# Mutating a minibinder against a multiphosphoryl transfer protein

Our target is a multiphosphoryl transfer protein from Lentisphaerota, possibly just one domain of it.

Target sequence: MSKTTSGIFEIINERGFHARPASLFVQQACVFDSKITVRNEATGDHADGKSLMSLLMLAAARGTKLTIVAEGTDAEEALQFLGEMIAKGFDEE

Starting binder: MRVQLFEFERGGREFLIFLQVGDDGEINLAVLIDADDPSAYAFEYPASEANRVFAELVRKYLNERGELSEEQAERVLDEFLDYLDRKARQ

The two are predicted to dock like this:
Amino acid sequence: MSKTTSGIFEIINERGFHARPASLFVQQACVFDSKITVRNEATGDHADGKSLMSLLMLAAARGTKLTIVAEGTDAEEALQFLGEMIAKGFDEE
Amino acid sequence: MRVQLFEFERGGREFLIFLQVGDDGEINLAVLIDADDPSAYAFEYPASEANRVFAELVRKYLNERGELSEEQAERVLDEFLDYLDRKARQ
């Protein structure tokens, strides 16, 4: 059964959602079947969570809140995993 | 869809190779990113000779499963940087 779930997460690593975090995010998002949408809450811009260039264009700096929406049969697992990546600061300072 | 990410350091700079290959084995996206200068290297399809050269280097080393080993990704980076150096000398 398809589900839609969402959460809000804050960028905490010093360099923000730059190329390395965005690449890691896409890599994981592509493992899940769910559609993943990311919104920059400071600008209102949206990105496809499976598109590296779309995510880089969000330009989300440290302190920016992102809303992640996952829609699909694995949406809850996707949101939990992707949200934890952000909460850990992508294992960066 | 499969994504490989490789990280290397050269000359005090960090480089990322992001490779996205479809289930049919076709390259959807292959980019080289200078992680320390985000304005520098988004090699976008199909705009430049450099993007074509990078994609050809990826294809040269890509195995039949649509994957690179870390050693092959390192070769792609080194050969591409050598190309850029030669082009800059012209």

Every structure and binding outcome here comes from computation rather than experiment.

## Candidate 1

We begin with p.Gln4Leu and p.Glu44Tyr. The binder's Gln4 grazes target Gln27, and its Glu44 grazes target Met53. The pair is flagged for a possible affinity loss. No reliable bound structure emerges, so we cannot tell which mutation matters, and the starting design remains the parent.

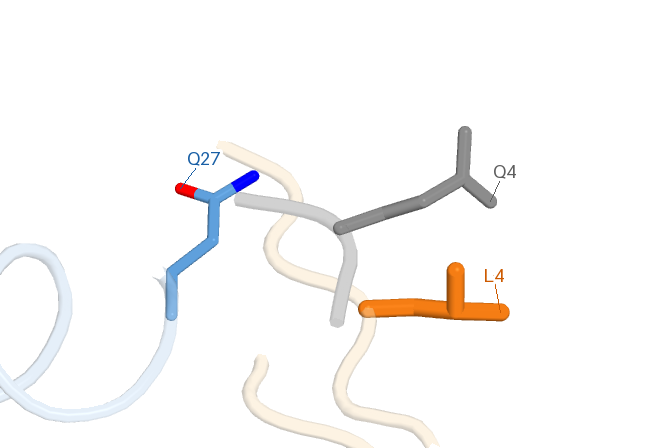
Here is p.Gln4Leu near target Gln27, with the old side chain gray, the new one orange and target residues blue. Only one of the repeated predictions is pictured each time, with dashes for its possible hydrogen bonds; a bond that most other predictions lack is treated as absent in the text.

## Candidate 2

Next comes p.Leu16Tyr, on the binder's second strand, where leucine rests against target Arg20. The variant's predicted grip is looser than before. Its placement is uncertain, but a rigid aromatic ring may fit poorly beside that arginine. We keep leucine.

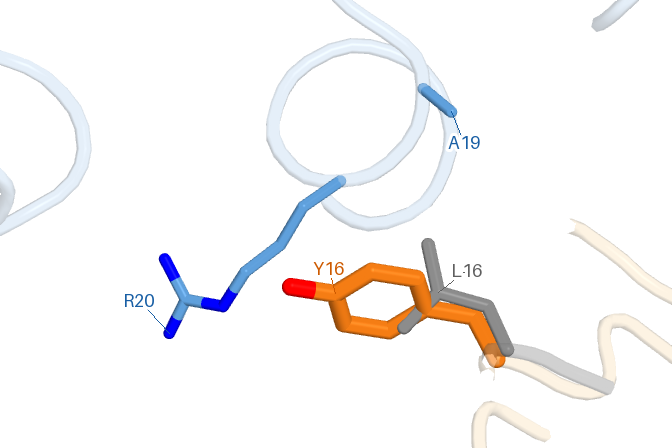
This is p.Leu16Tyr with target Ala19 and Arg20.

## Candidate 3

Now take p.Gln20Met and p.Glu44Leu. Binder Gln20 brushes target Val26, Cys30 and Lys50, while Glu44 skims target Met53. The computed outcome for target engagement is a loss. No dependable pose shows why these greasier side chains fare worse, and the parent stays.

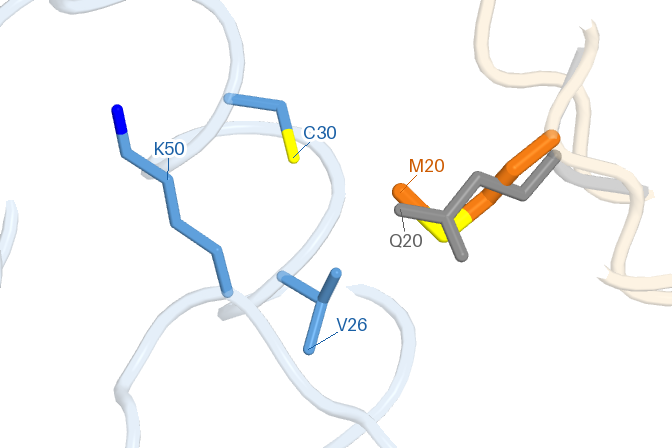
We see p.Gln20Met with target Val26, Cys30 and Lys50.

## Candidate 4

Consider p.Phe18His with p.Ala35Met. Phe18, on the binder's second strand, lies against target Ser23, Val26 and Leu52. Ala35, in a loop, hydrogen-bonds to target Arg15 through backbone.

Against the parent, this pair is predicted to win on binding by a wide margin, and we carry both forward. Binder His18 keeps the ring's packing and adds a hydrogen bond to target Ser23. Met35 keeps the backbone bond and reaches target Arg20, which now packs with binder Glu7 instead of Leu16. A polar ring plausibly suits a patch that mixes a hydroxyl with hydrocarbon, though either mutation could drive the gain.

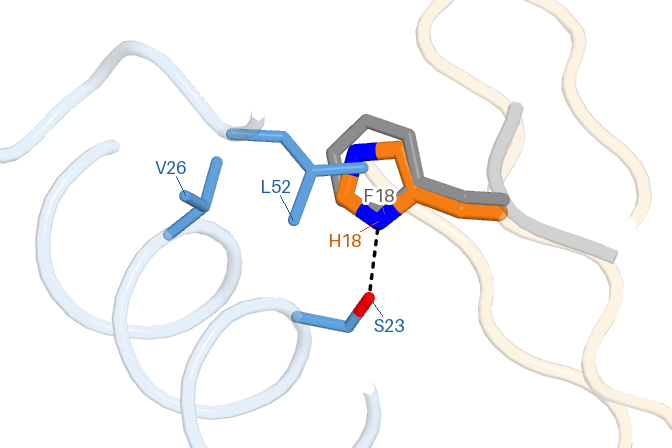
The view shows p.Phe18His with target Ser23, Val26 and Leu52.

## Candidate 5

Here we try p.Leu5Trp and p.Ile33Glu. Leu5, on the binder's first strand, covers target Ser23, Leu24 and Gln27; Ile33, on the third, covers target Ala19. The flag is for a possible large affinity loss, so the parent stands. We get no trustworthy pose. Tryptophan may crowd the helix, or glutamate may bury a charge against alanine.

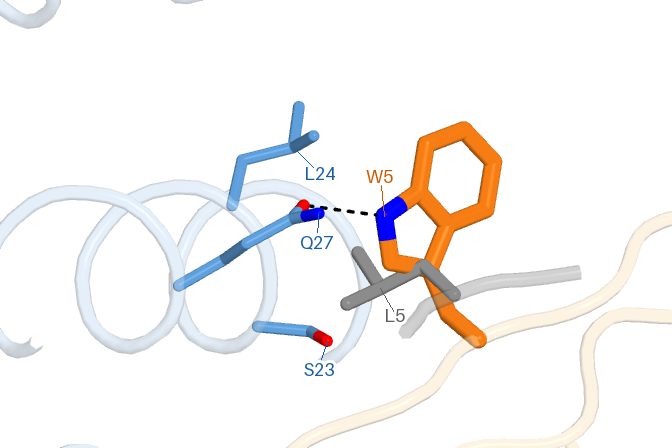
This is p.Leu5Trp beside target Ser23, Leu24 and Gln27.

## Candidate 6

We turn to p.Glu7Trp and p.His18Asn. Binder Glu7 packs and forms a salt bridge with target Arg20. Binder His18 bonds to target Ser23 amid Val26 and Leu52. The modelled grip is far looser, and we keep neither mutation. The pose is unresolved, but tryptophan cannot form that salt bridge and asparagine offers less packing surface, so either could contribute.

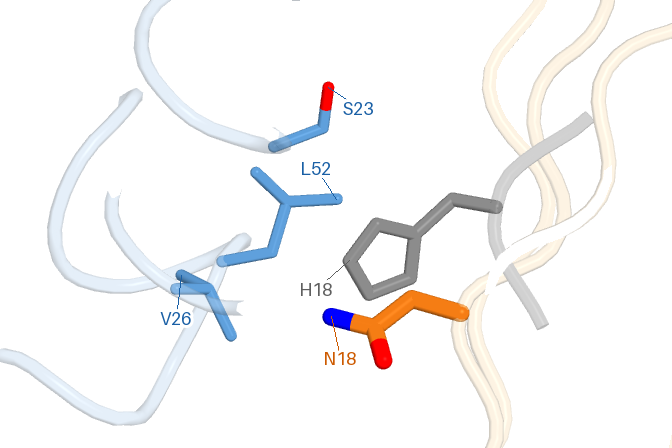
Here p.His18Asn appears with target Ser23, Val26 and Leu52.

## Candidate 7

Now for p.Val31Ile and p.Met35Glu. Val31, on the binder's third strand, only grazes target Leu52. Met35 has its backbone bond to target Arg15 and leans on Arg20.

The predicted outcome for engagement is an improvement, making this our parent. Ile31 lightly touches target Leu52 and Met53. Glu35 trades the old contacts for packing on target Ala19 and hydrogen bonds to target His18 and the Arg20 backbone. Binder Leu16 settles against target Arg20 and Ser23, while Leu5 leaves Gln27. A carboxylate should suit the exposed backbone amides where a helix begins, although glutamate's share of the gain is not isolated.

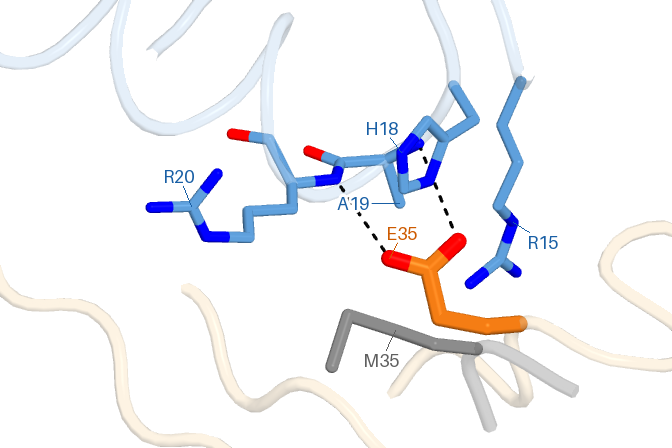
We see p.Met35Glu with target Arg15, His18, Ala19 and Arg20.

## Candidate 8

Take p.Leu5Lys and p.Glu35Lys. Binder Leu5 sits on target Ser23 and Leu24, and Glu35 engages target His18, Ala19 and Arg20. This pair likely loses heavily to the parent on predicted binding, and we drop it. No convincing complex is modelled. Lys5 may put charge on a greasy spot, and the target's arginines may repel Lys35.

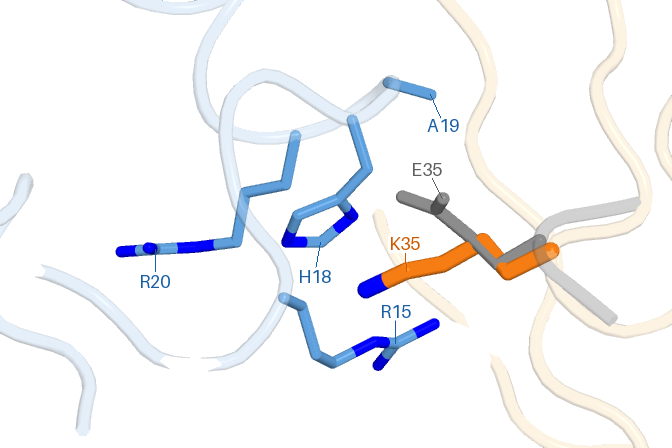
Overlaid on the parent's pose, p.Glu35Lys appears with target Arg15, His18, Ala19 and Arg20.

## Candidate 9

Next are p.Phe15Ala and p.Leu16Tyr, neighbors on the binder's second strand. Phe15 has no lasting target contact, while Leu16 meets target Arg20 and Ser23. We flag a possible large affinity loss and retain the parent. The binder finds no reliable placement. Tyrosine already fared poorly alone, and removing phenylalanine might also weaken the fold.

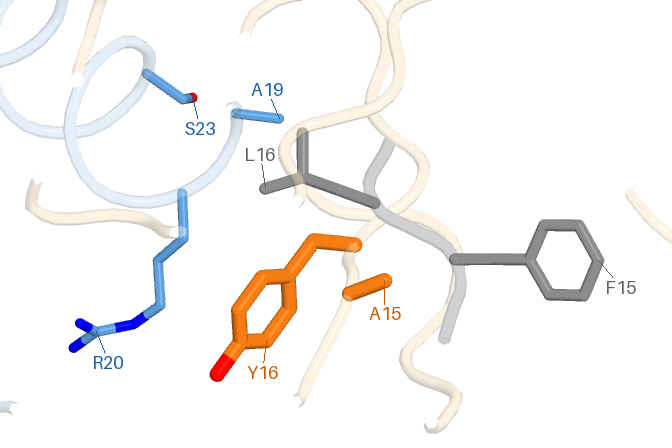
Laid onto the parent's pose, p.Leu16Tyr and p.Phe15Ala appear with target Ala19, Arg20 and Ser23.

## Candidate 10

Consider the loop mutations p.Glu35Asp and p.Ala47Ser. Binder Glu35 engages target His18, Ala19 and Arg20; Ala47 has no steady partner. The computed grip is much looser, so the parent stays.

Asp35 makes only a backbone bond to target Arg15, and Ser47 remains uninvolved. Binder Leu29 and Ile33 lose target Leu52 and Ala19, and new contacts, including a salt bridge from binder Asp34 to target Arg15, apparently fail to compensate. Aspartate may be too short despite its matching charge, though it is not tested alone.

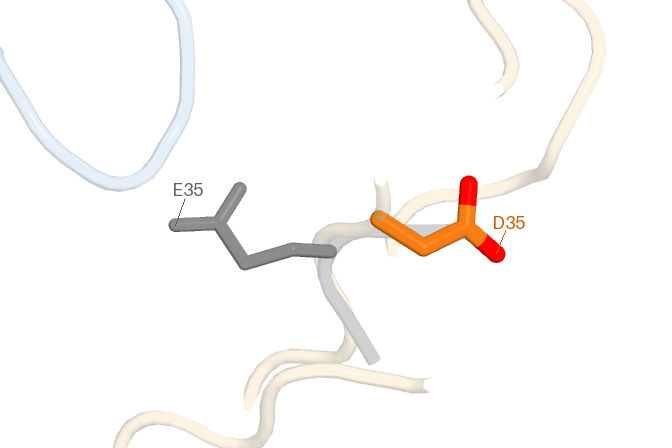
This is p.Glu35Asp, with the parent laid onto the new pose and no target residue close enough to draw.

## Candidate 11

Now we try p.Ser48Glu, at a binder loop position without stable target contact. The predicted outcome for engagement is a large loss, and serine stays. Glu48 finds no partner either. Binder Leu5 regains target Gln27, but Glu7 and Leu16 stop packing against target Arg20, and Glu14 loses its salt bridge to target Arg15. The effect appears indirect.

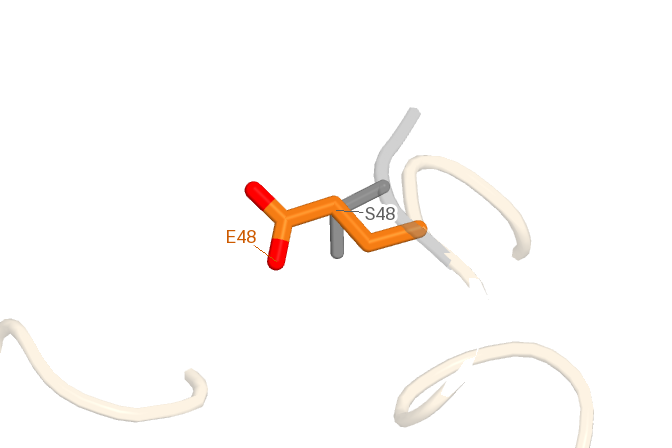
The close-up shows p.Ser48Glu, with no target residue nearby.

## Candidate 12

Here are p.Val3Leu and p.His18Tyr. Binder Val3 nestles against target Gln27 and Cys30, with a backbone bond to Gln27. Binder His18 occupies the target's Ser23, Val26 and Leu52 patch. Against the parent, the pair is expected to lose badly on binding, so we keep neither. Both side chains grow, which suggests crowding, but there is no credible pose to check.

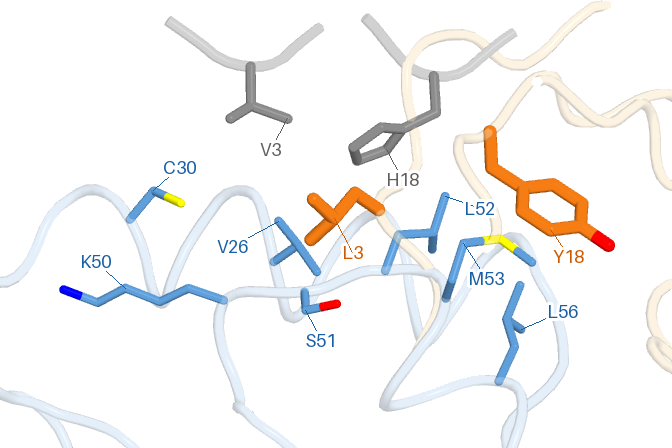
On the parent's pose, we see p.His18Tyr and p.Val3Leu with target residues including Val26, Cys30 and Leu52.

## Candidate 13

We come to p.Glu14Asp and p.Ala42Lys. Binder Glu14 forms a salt bridge with target Arg15, while Ala42 has no regular contact. The pair is flagged for a possible affinity loss and set aside. Neither new residue holds the target, and binder Glu35 loses its bond to target His18. Reach may again matter, though the lysine could contribute too.

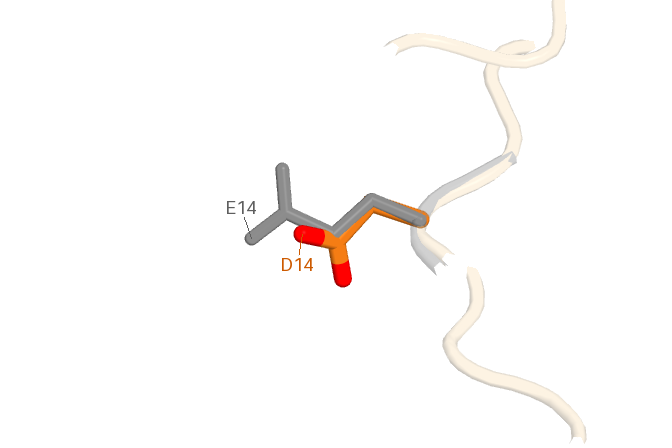
Here is p.Glu14Asp, with the parent overlaid on the new pose and no target residue in range.

## Candidate 14

Next is p.Gly25Asp, at a binder loop position with no persistent target contact. The predicted grip is looser, so glycine stays. Asp25 gains no partner, and binder Leu29 slips off target Leu52. Perhaps the loop needs glycine's flexibility to position the following strand.

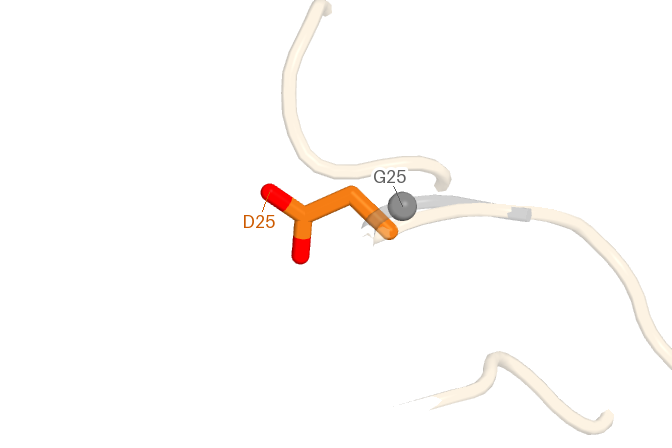
We see p.Gly25Asp, with no target residue near enough to show.

## Candidate 15

Take p.Leu29Ala and p.Glu35Leu. Binder Leu29 rests on target Leu52, and Glu35 bonds to target His18 and the Arg20 backbone. The modelled outcome for engagement is a loss, leaving the parent in place. Ala29 no longer reaches the target. Leu35 behaves like the earlier methionine, packing against target Arg20 with a backbone bond to Arg15, while binder Glu14 loses its salt bridge. Lost hydrophobic cover and lost polar bonds are both plausible causes.

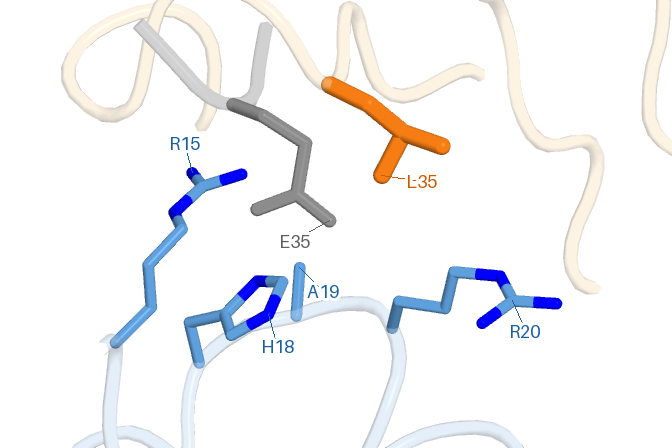
This is p.Glu35Leu with target Arg15, His18, Ala19 and Arg20.

## Candidate 16

Now consider p.Phe43Ala, which trims a binder loop residue lacking steady target contact. Against the parent, it likely wins on predicted binding, and we adopt it. Ala43 makes no steady contact either, and binder Glu44 stops packing against target Met53. The contacts do not explain this gain.

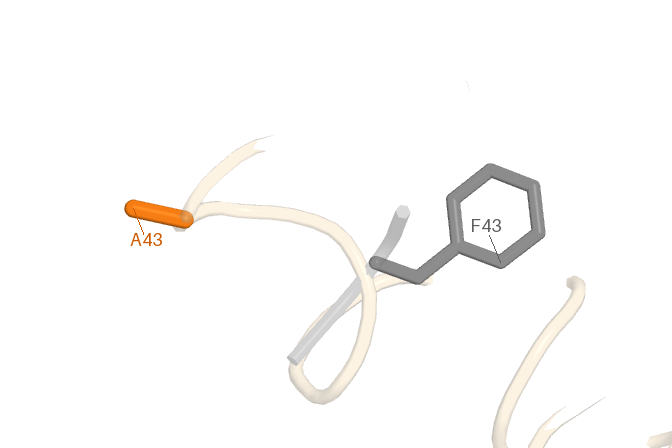
Here is p.Phe43Ala, with the parent laid onto the new pose and no target residue nearby.

## Candidate 17

We try p.Ala40Val, in the same binder loop and also without a lasting target partner. The flag is for a possible large affinity loss, so alanine stays. Val40 picks up no contact, and neighboring Tyr41 loses target Leu56. The branched side chain may distort the loop.

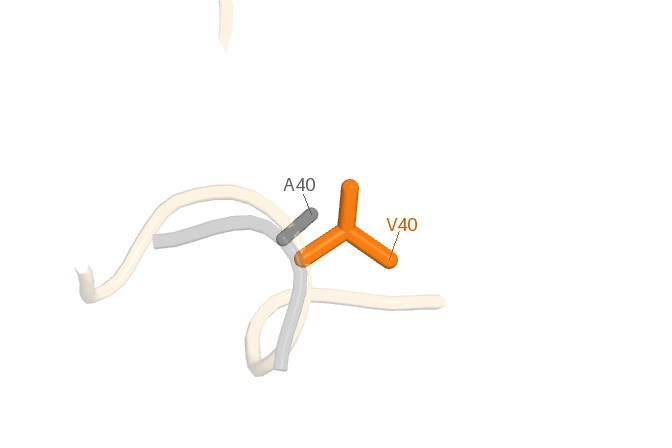
The view shows p.Ala40Val, with no target residue in drawing range.

## What this target wants

Our best design is candidate 16, carrying p.Phe18His, p.Val31Ile, p.Ala35Glu and p.Phe43Ala. It has a confidently modelled interface and is predicted to bind far better than the start.

Final binder: MRVQLFEFERGGREFLIHLQVGDDGEINLAILIDEDDPSAYAAEYPASEANRVFAELVRKYLNERGELSEEQAERVLDEFLDYLDRKARQ

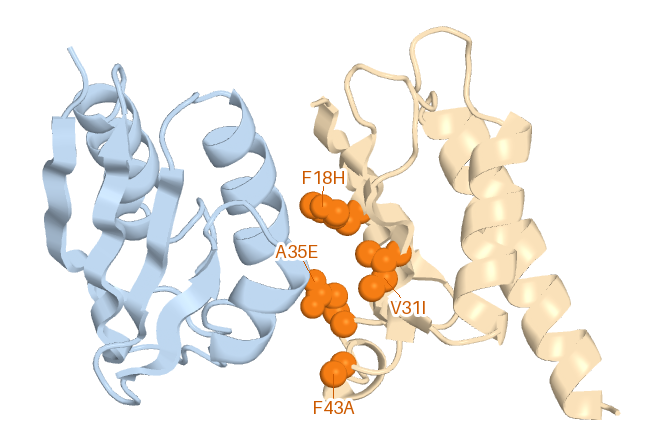
The whole complex shows the target in pale blue, the binder in pale orange and side chains changed from the start as orange spheres.

The predictions favor moderately sized hydrophobic side chains against the target's helices: binder Val3 on target Gln27 and Cys30, Leu5 on Ser23 and Leu24, Leu16 on Arg20 and Ser23, Leu29 on Leu52, and Ile33 on Ala19. Binder Tyr41 covers target Met53 and Leu56. Among these, binder His18 supplies a compact ring that both packs and hydrogen-bonds to target Ser23.

Around the target's arginines, they favor glutamate, with its charge and reach. Binder Glu7 pairs with target Arg20 and Glu14 with Arg15, while Glu35 bonds to target His18 and the backbone of Ala19 and Arg20.

They argue against tyrosine at binder position 16 and, less directly because the mutations come in pairs, against added bulk or charge at the packing positions and shortened or reversed charges at the glutamates. Even loops without target contact need care: the predictions favor small residues at binder positions 25, 40, 43 and 48.